# Substitutions in a nanobody against thioredoxin-like protein slr0233

A helical methionine marks the nanobody's site on thioredoxin-like protein slr0233, with aromatic and charged residues nearby.

Target sequence: MAVKKQFANFAEMLAGSPKPVLVDFYATWCGPCQMMAPILEQVGSHLRQQIQVVKIDTDKYPAIATQYQIQSLPTLVLFKQGQPVHRMEGVQQAAQLIQQLQVFV

Starting nanobody: QVQLQESGGGLVQAGGSLRLSCAASGFIFSIEMEGWYRQAPGKEREFVAAINSSGITFYADSVKGRFTISRDNAKNTVYLQMNSLKPEDTAVYYCAAFVIIGREFYDYWGQGTQVTVSS

Modelled complex:
Amino acid sequence: MAVKKQFANFAEMLAGSPKPVLVDFYATWCGPCQMMAPILEQVGSHLRQQIQVVKIDTDKYPAIATQYQIQSLPTLVLFKQGQPVHRMEGVQQAAQLIQQLQVFV
Amino acid sequence: QVQLQESGGGLVQAGGSLRLSCAASGFIFSIEMEGWYRQAPGKEREFVAAINSSGITFYADSVKGRFTISRDNAKNTVYLQMNSLKPEDTAVYYCAAFVIIGREFYDYWGQGTQVTVSS
């Protein structure tokens, strides 16, 4: 019997967060994903009182990627109280990302 | 290195009680959430209970009112008090810890402890 639910705790963690959580679904082989790392540091620092930024390696956690129907990388999903409320695919610029996220904080 | 060690499993009759313990060691980072999961033969692993770093608790519907999760921060140990046990609670119970390191998500799991509830 295979154990398939490595990610079951992720949803519960997100539901318990007092702040919205921006999740970056990435892979180490993904060139565009590498471009997002410094951008997310800027966004996370700028909005640190309003959101939490979390990165998920989709090769380590493929079941989480499947659960949220991640079909391209990078994909960013903003969660509030464990529910996805906004989804952005592809590389995002820091200013644009901050502007989009502030609608939800 | 990070380790989780479960204890307290065993055989108990229906209606009885057990307390599971999960001792965490080797964590140099804050744990965001700790929890218990279980897997019965032929079934998928399912969520049982969790407690986050702020002390907020979460329970599966099937265990609400019977199970209580708590944490002893001084001992880095999480407990699952299981009361009014039923044969359907028979499973291997796993402790898990969820951490964020440098914004990266990681999970850690214990090896599991068997709980068997006889009718």
């Amino acid at each position: 019997m295979a154990v398939k639910k490595q990610f079951a705790n992720f949803a519960e963690m997100l539901a318990g967060s007092p702040k919205p959580v921006l999740v970056d679904f990435y892979a180490t082989w993904c060139g565009p994903c590498q471009m997002m790392a410094p951008i997310l540091e800027q966004v996370g620092s700028h909005l640190r009182q309003q959101i939490q930024v979390v990165k998920i390696d989709t090769d380590k956690y493929p079941a989480i990627a499947t659960q949220y129907q991640i079909q391209s990388l990078p994909t960013l999903v903003l969660f509030k109280q464990g529910q996805p409320v906004h989804r952005m695919e592809g590389v995002q610029q820091a200013a644009q990302l901050i502007q989009q996220l502030q609608v939800f904080v | 290195q990070v380790q989780l060690q479960e204890s307290g499993g065993g055989l108990v009759q229906a209606g009885g009680s057990l307390r599971l313990s999960c001792a965490a060691s080797g964590f140099i980072f804050s744990i965001e959430m700790e929890g218990w999961y279980r897997q019965a033969p032929g079934k998928e692993r399912e969520f049982v209970a969790a407690i986050n770093s702020s002390g907020i608790t979460f329970y599966a519907d099937s265990v609400k009112g019977r199970f209580t999760i708590s944490r002893d921060n001084a001992k880095n140990t999480v407990y699952l008090q299981m009361n009014s046990l039923k044969p359907e609670d028979t499973a291997v119970y796993y402790c898990a810890a969820f951490v964020i390191i440098g914004r990266e998500f990681y999970d850690y799991w214990g090896q599991g402890t068997q709980v068997t509830v006889s009718s």

All structures and changes in binding described here are computed, not measured. Numbering is sequential along each chain, not by an antibody scheme. Substitutions are always in the nanobody, and each mutant is compared with the parent sequence, the best design up to that point.

## 1. Ser54→Ala and Arg103→Ser

Ser54 in CDR2 has no steady target contact. Arg103 in CDR3 forms a salt bridge with target Glu41, lies against Val53 and Lys55, and shares a backbone hydrogen bond with Lys55. The mutant scores below the parent sequence. It has no reliable pose, so neither substitution can be singled out.

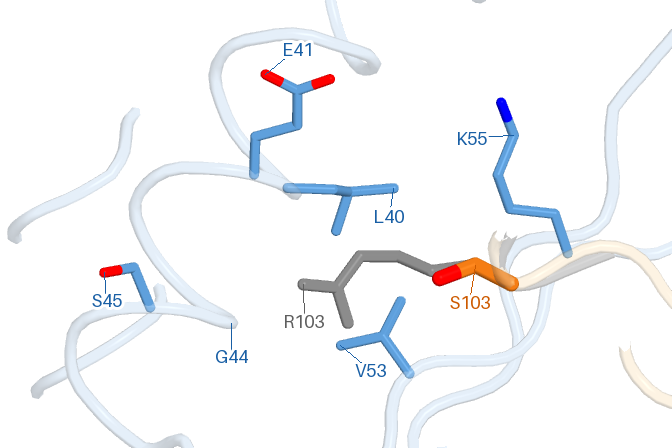
Arg103→Ser near target Glu41 and Lys55, with the old side chain gray, the new one orange and target residues blue. These views use one predicted model apiece and draw its polar contacts as dashes; a bond that most other predictions lack is treated as absent in the text.

## 2. Met33→Phe and Ile100→Met

Met33 in CDR1 touches target Glu12 and Met13, while Ile100 in CDR3 touches target Met13 and Val54. Predicted affinity decreases sharply. The model cannot place this mutant confidently, perhaps because the surface around Met13 accommodates the new shapes poorly.

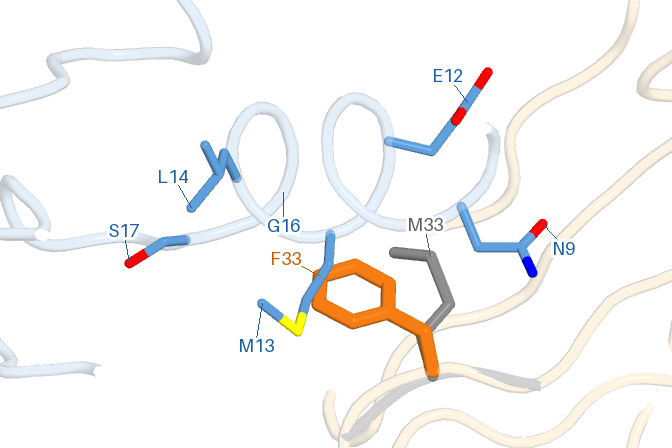
Met33→Phe laid onto the parent pose, near target Glu12 and Met13.

## 3. Phe58→Lys

Phe58 in CDR2 only grazes target Glu12. Computed binding is essentially unchanged, and the substitution is not kept. Lys58 forms a salt bridge with Glu12, whose benefit may be offset by the cost of stripping water from both charges.

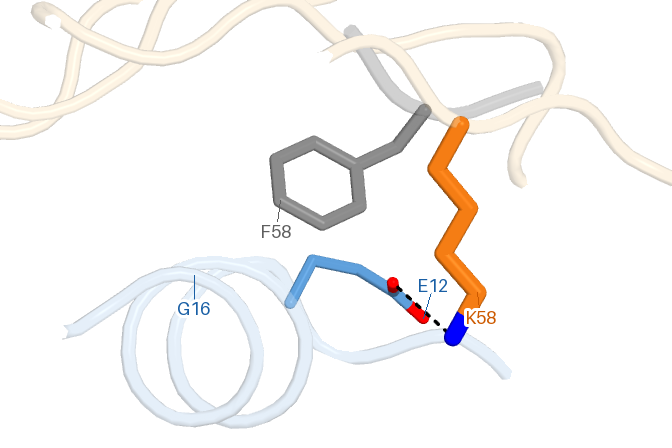
Phe58→Lys with target Glu12 and Gly16.

## 4. Ala96→Pro and Phe98→Ala

In CDR3, Ala96 brushes target Asn9 and Phe98 rests against it. By the model, the mutant is far less likely to bind. No dependable pose emerges. Proline could distort the base of the loop, and removing the ring could leave a gap.

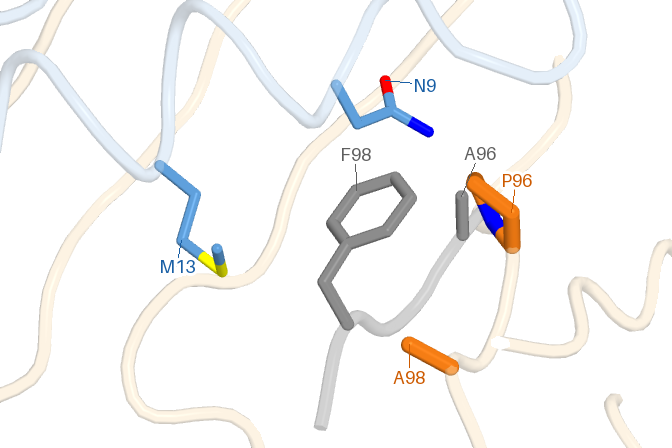
Ala96→Pro and Phe98→Ala laid onto the parent pose, near target Asn9 and Met13.

## 5. Ile101→Leu and Arg103→Asp

Ile101 in CDR3 makes no lasting contact, whereas Arg103 pairs with target Glu41. Computed binding goes down steeply. The pose is uncertain, but aspartate would plausibly turn attraction to Glu41 into repulsion.

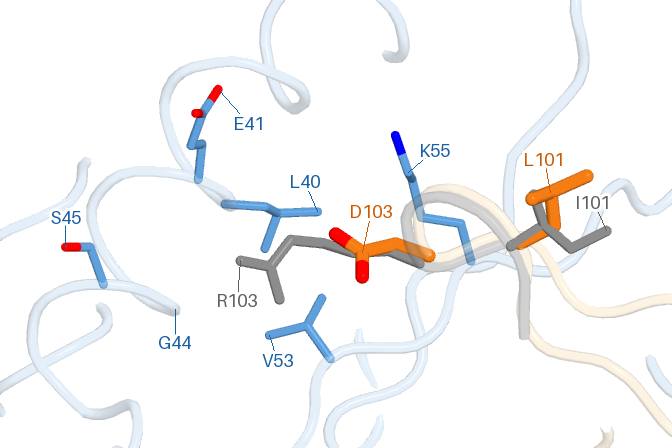
Ile101→Leu and Arg103→Asp with target Glu41, Val53 and Lys55.

## 6. Asn52→Ser and Asp107→Leu

Asn52 in CDR2 just reaches target Gly16. Asp107 in CDR3 lies against target Tyr61 and hydrogen-bonds to it through both backbone and side chain. The mutant scores far below the parent sequence and cannot be placed reliably. Leucine's inability to make the side-chain hydrogen bond may contribute.

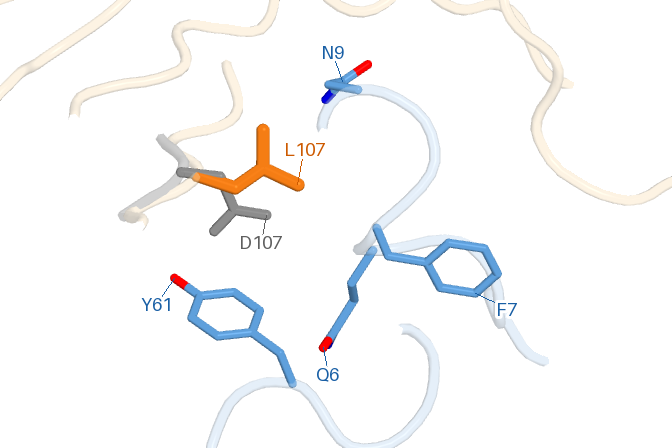
Asp107→Leu laid onto the parent pose, near target Phe7 and Tyr61.

## 7. Phe105→Lys

Phe105 in CDR3 sits among target Phe10, Met13, Ile56 and Tyr61, its backbone bonded to that of target Lys55. There is a large decrease in predicted affinity, and the pose becomes uncertain. This hydrophobic pocket probably cannot accept a charge in place of the ring.

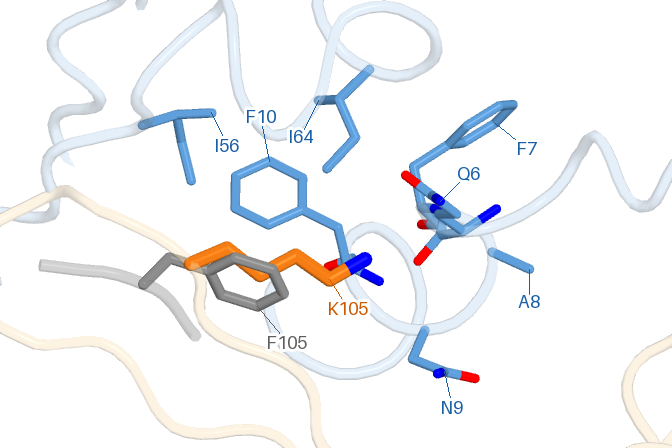
Phe105→Lys laid onto the parent pose, near target Phe10, Ile56 and Ile64.

## 8. Glu32→Arg and Arg103→Ser

Glu32 in CDR1 leans on target Met13, and Arg103 bridges to target Glu41. Predicted affinity increases, and the mutant becomes the parent sequence.

Ser103 keeps only the backbone bond to target Lys55, so the salt bridge is dispensable here. Arg32 hardly touches Met13, but nanobody Ile31 now meets target Met13, Ser17 and Gln52, while framework Tyr37 stops packing against target Asn9. Since mutant 1 also carries Ser103, the difference probably reflects gaining Arg32, retaining Ser54, or both.

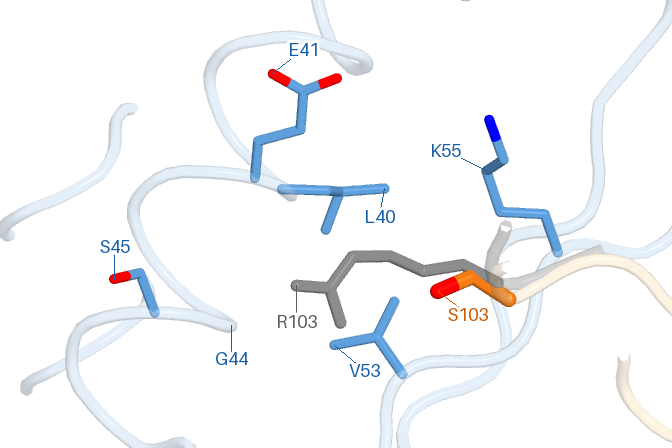
Arg103→Ser with target Glu41, Val53 and Lys55.

## 9. Phe58→Lys and Tyr106→Asp

Phe58 now rests on target Glu12, and Tyr106 in CDR3 skims target Tyr61. Computed binding goes up, and both substitutions are carried forward. Lys58 forms a salt bridge with target Glu12, and Asp106 another with target Lys60. Lys58 alone is neutral in mutant 3, which suggests a role for Asp106, although the background differs.

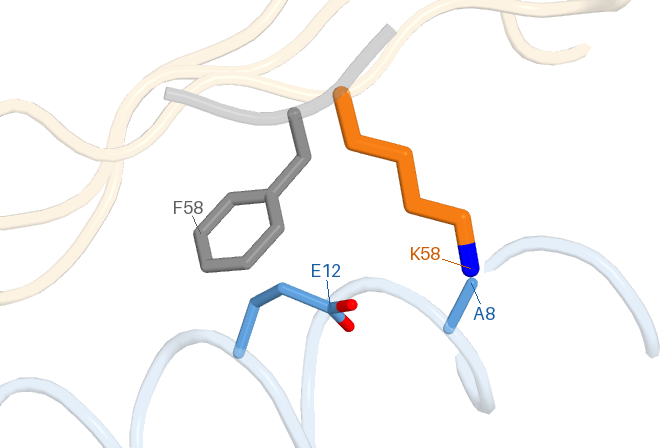
Phe58→Lys with target Ala8 and Glu12.

## 10. Phe105→Leu and Asp107→Lys

Phe105 fills the hydrophobic pocket, now also reaching target Ile64. Asp107 bonds to target Tyr61 and pairs with Lys60. The model rates this mutant much less likely to bind and finds no convincing pose. Leucine may underfill the pocket, and the new lysine may repel target Lys60.

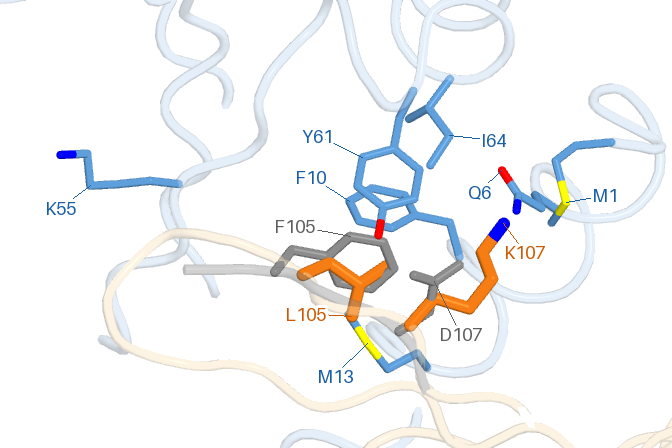
Phe105→Leu and Asp107→Lys laid onto the parent pose, near target Phe10, Met13 and Tyr61.

## 11. Phe29→Ser

Phe29 in CDR1 has no consistent contact with the target. The mutant scores above the parent sequence and replaces it. Ser29 makes no steady contact either. Elsewhere, nanobody Ser53 gains a hydrogen bond to the backbone of target Gly16, and Lys58 loses its packing against target Glu12 but keeps the salt bridge. The effect seems indirect, and the contacts do not clearly explain it.

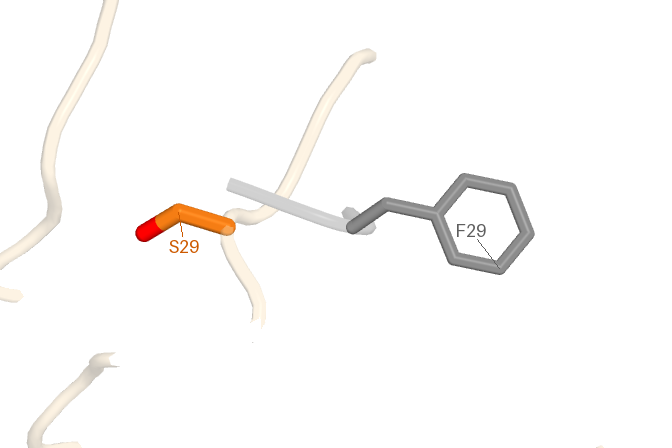
Phe29→Ser, with no target residue close enough to be drawn.

## 12. Ile100→Tyr and Asp107→Phe

Ile100 contacts target Met13 and Val54, and Asp107 bonds to target Tyr61. Predicted affinity decreases greatly, leaving no trustworthy pose. Tyrosine may be too bulky beside Met13, and phenylalanine cannot supply aspartate's side-chain hydrogen bond.

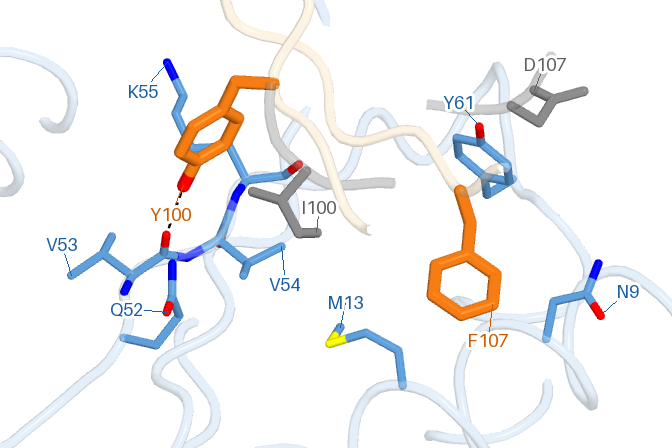
Ile100→Tyr and Asp107→Phe with target Met13, Val54 and Tyr61.

## 13. Asn52→Glu

Asn52 now hydrogen-bonds to the backbone of target Glu12. Computed binding goes down by a wide margin. The new glutamate sits close to Glu12, so repulsion probably replaces the hydrogen bond. CDR1 contacts also change: Ile31 loses its packing, while Arg32 engages target Met13 and Gln52.

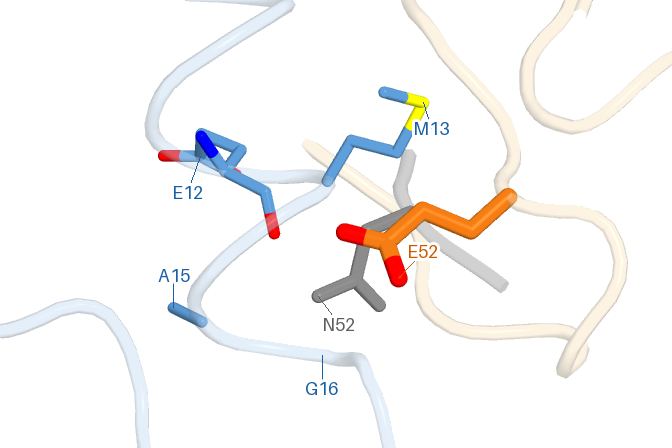
Asn52→Glu with target Glu12, Met13 and Gly16.

## 14. Ala50→Gln and Phe98→Val

Ala50 in CDR2 lightly touches target Asn9, and Phe98 now lies against target Phe7. The mutant is less likely to bind, by the model. Gln50 merely brushes target Asn9 and Glu12, and Val98 contacts target Met13 instead of Phe7. Losing the aromatic contact and Ile31's packing may outweigh the contacts gained by nanobody Arg32 and Ser103.

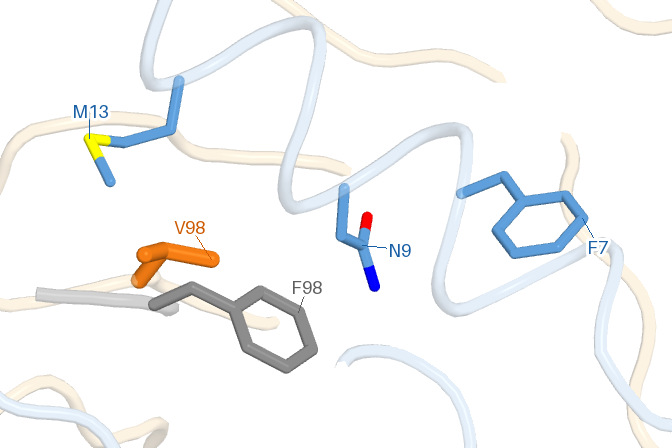
Phe98→Val with target Phe7, Asn9 and Met13.

## 15. Met33→Thr and Phe98→Trp

Met33 spans target Asn9, Glu12 and Met13, while Phe98 meets target Phe7. The mutant scores about level with the parent sequence, which is retained. Thr33 hydrogen-bonds to the target backbone at Asn9 and Met13, Trp98 rests on Asn9, and framework Tyr37 and Phe47 reach target Lys5. These gains may be balanced by losses, including the Lys58 salt bridge and a bond from Ser54 to target Gly16.

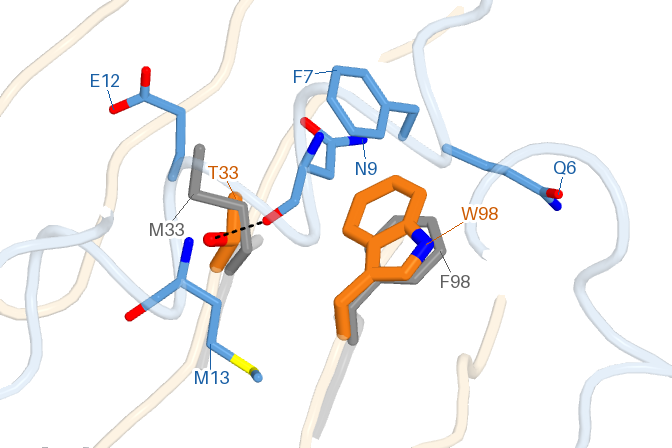
Met33→Thr and Phe98→Trp with target Phe7, Asn9 and Met13.

## 16. Arg32→Phe and Lys58→Tyr

Arg32 grazes target Met13, while Lys58 hydrogen-bonds to target Asn9 and pairs with Glu12. Predicted affinity decreases. Phe32 settles against Met13 as Ile31 loses its contacts, and Tyr58 touches and hydrogen-bonds to target Glu12 without pairing charges. Either exchange could explain the decline.

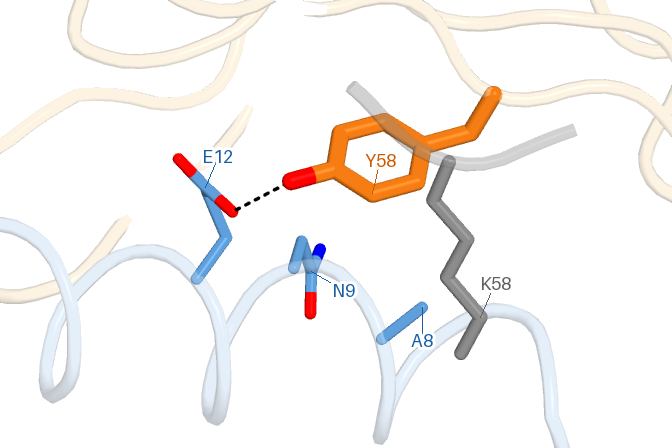
Lys58→Tyr with target Ala8, Asn9 and Glu12.

## What the predictions favor

The best design is mutant 11, which carries Phe29→Ser, Glu32→Arg, Phe58→Lys, Arg103→Ser and Tyr106→Asp. It scores far above the starting nanobody, and its interface is predicted with confidence.

Final sequence: QVQLQESGGGLVQAGGSLRLSCAASGFISSIRMEGWYRQAPGKEREFVAAINSSGITKYADSVKGRFTISRDNAKNTVYLQMNSLKPEDTAVYYCAAFVIIGSEFDDYWGQGTQVTVSS

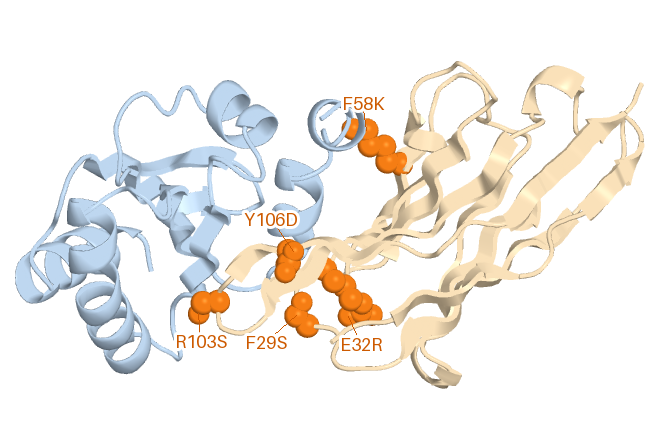
The final complex, with the target pale blue, the nanobody pale orange and side chains that differ from the start as orange spheres.

The predictions favor a hydrophobic center around target Met13. Nanobody Phe105 occupies the pocket lined by target Phe7, Phe10, Met13, Ile56, Tyr61 and Ile64, while nanobody Ile31, Met33 and Ile100 also cover Met13. An aromatic residue appears preferable at nanobody position 98. Serine suffices at 103 alongside Arg32, and is favored over phenylalanine at 29.

Around this center, the model favors complementary polar groups. Nanobody Asn52, Ser53 and Ser54 bond to the target backbone at Glu12 and Gly16. Nanobody Lys58 and Asp106 pair with target Glu12 and Lys60, and nanobody Glu104 and Asp107 bond to target Tyr26 and Tyr61.

The clearest nanobody changes to avoid are lysine at 105 and glutamate at 52, each tested alone. Replacing Ile100 or Asp107, shrinking Phe98 and losing Ile31's contacts also accompany lower predicted affinity, although no mutant isolates their effects.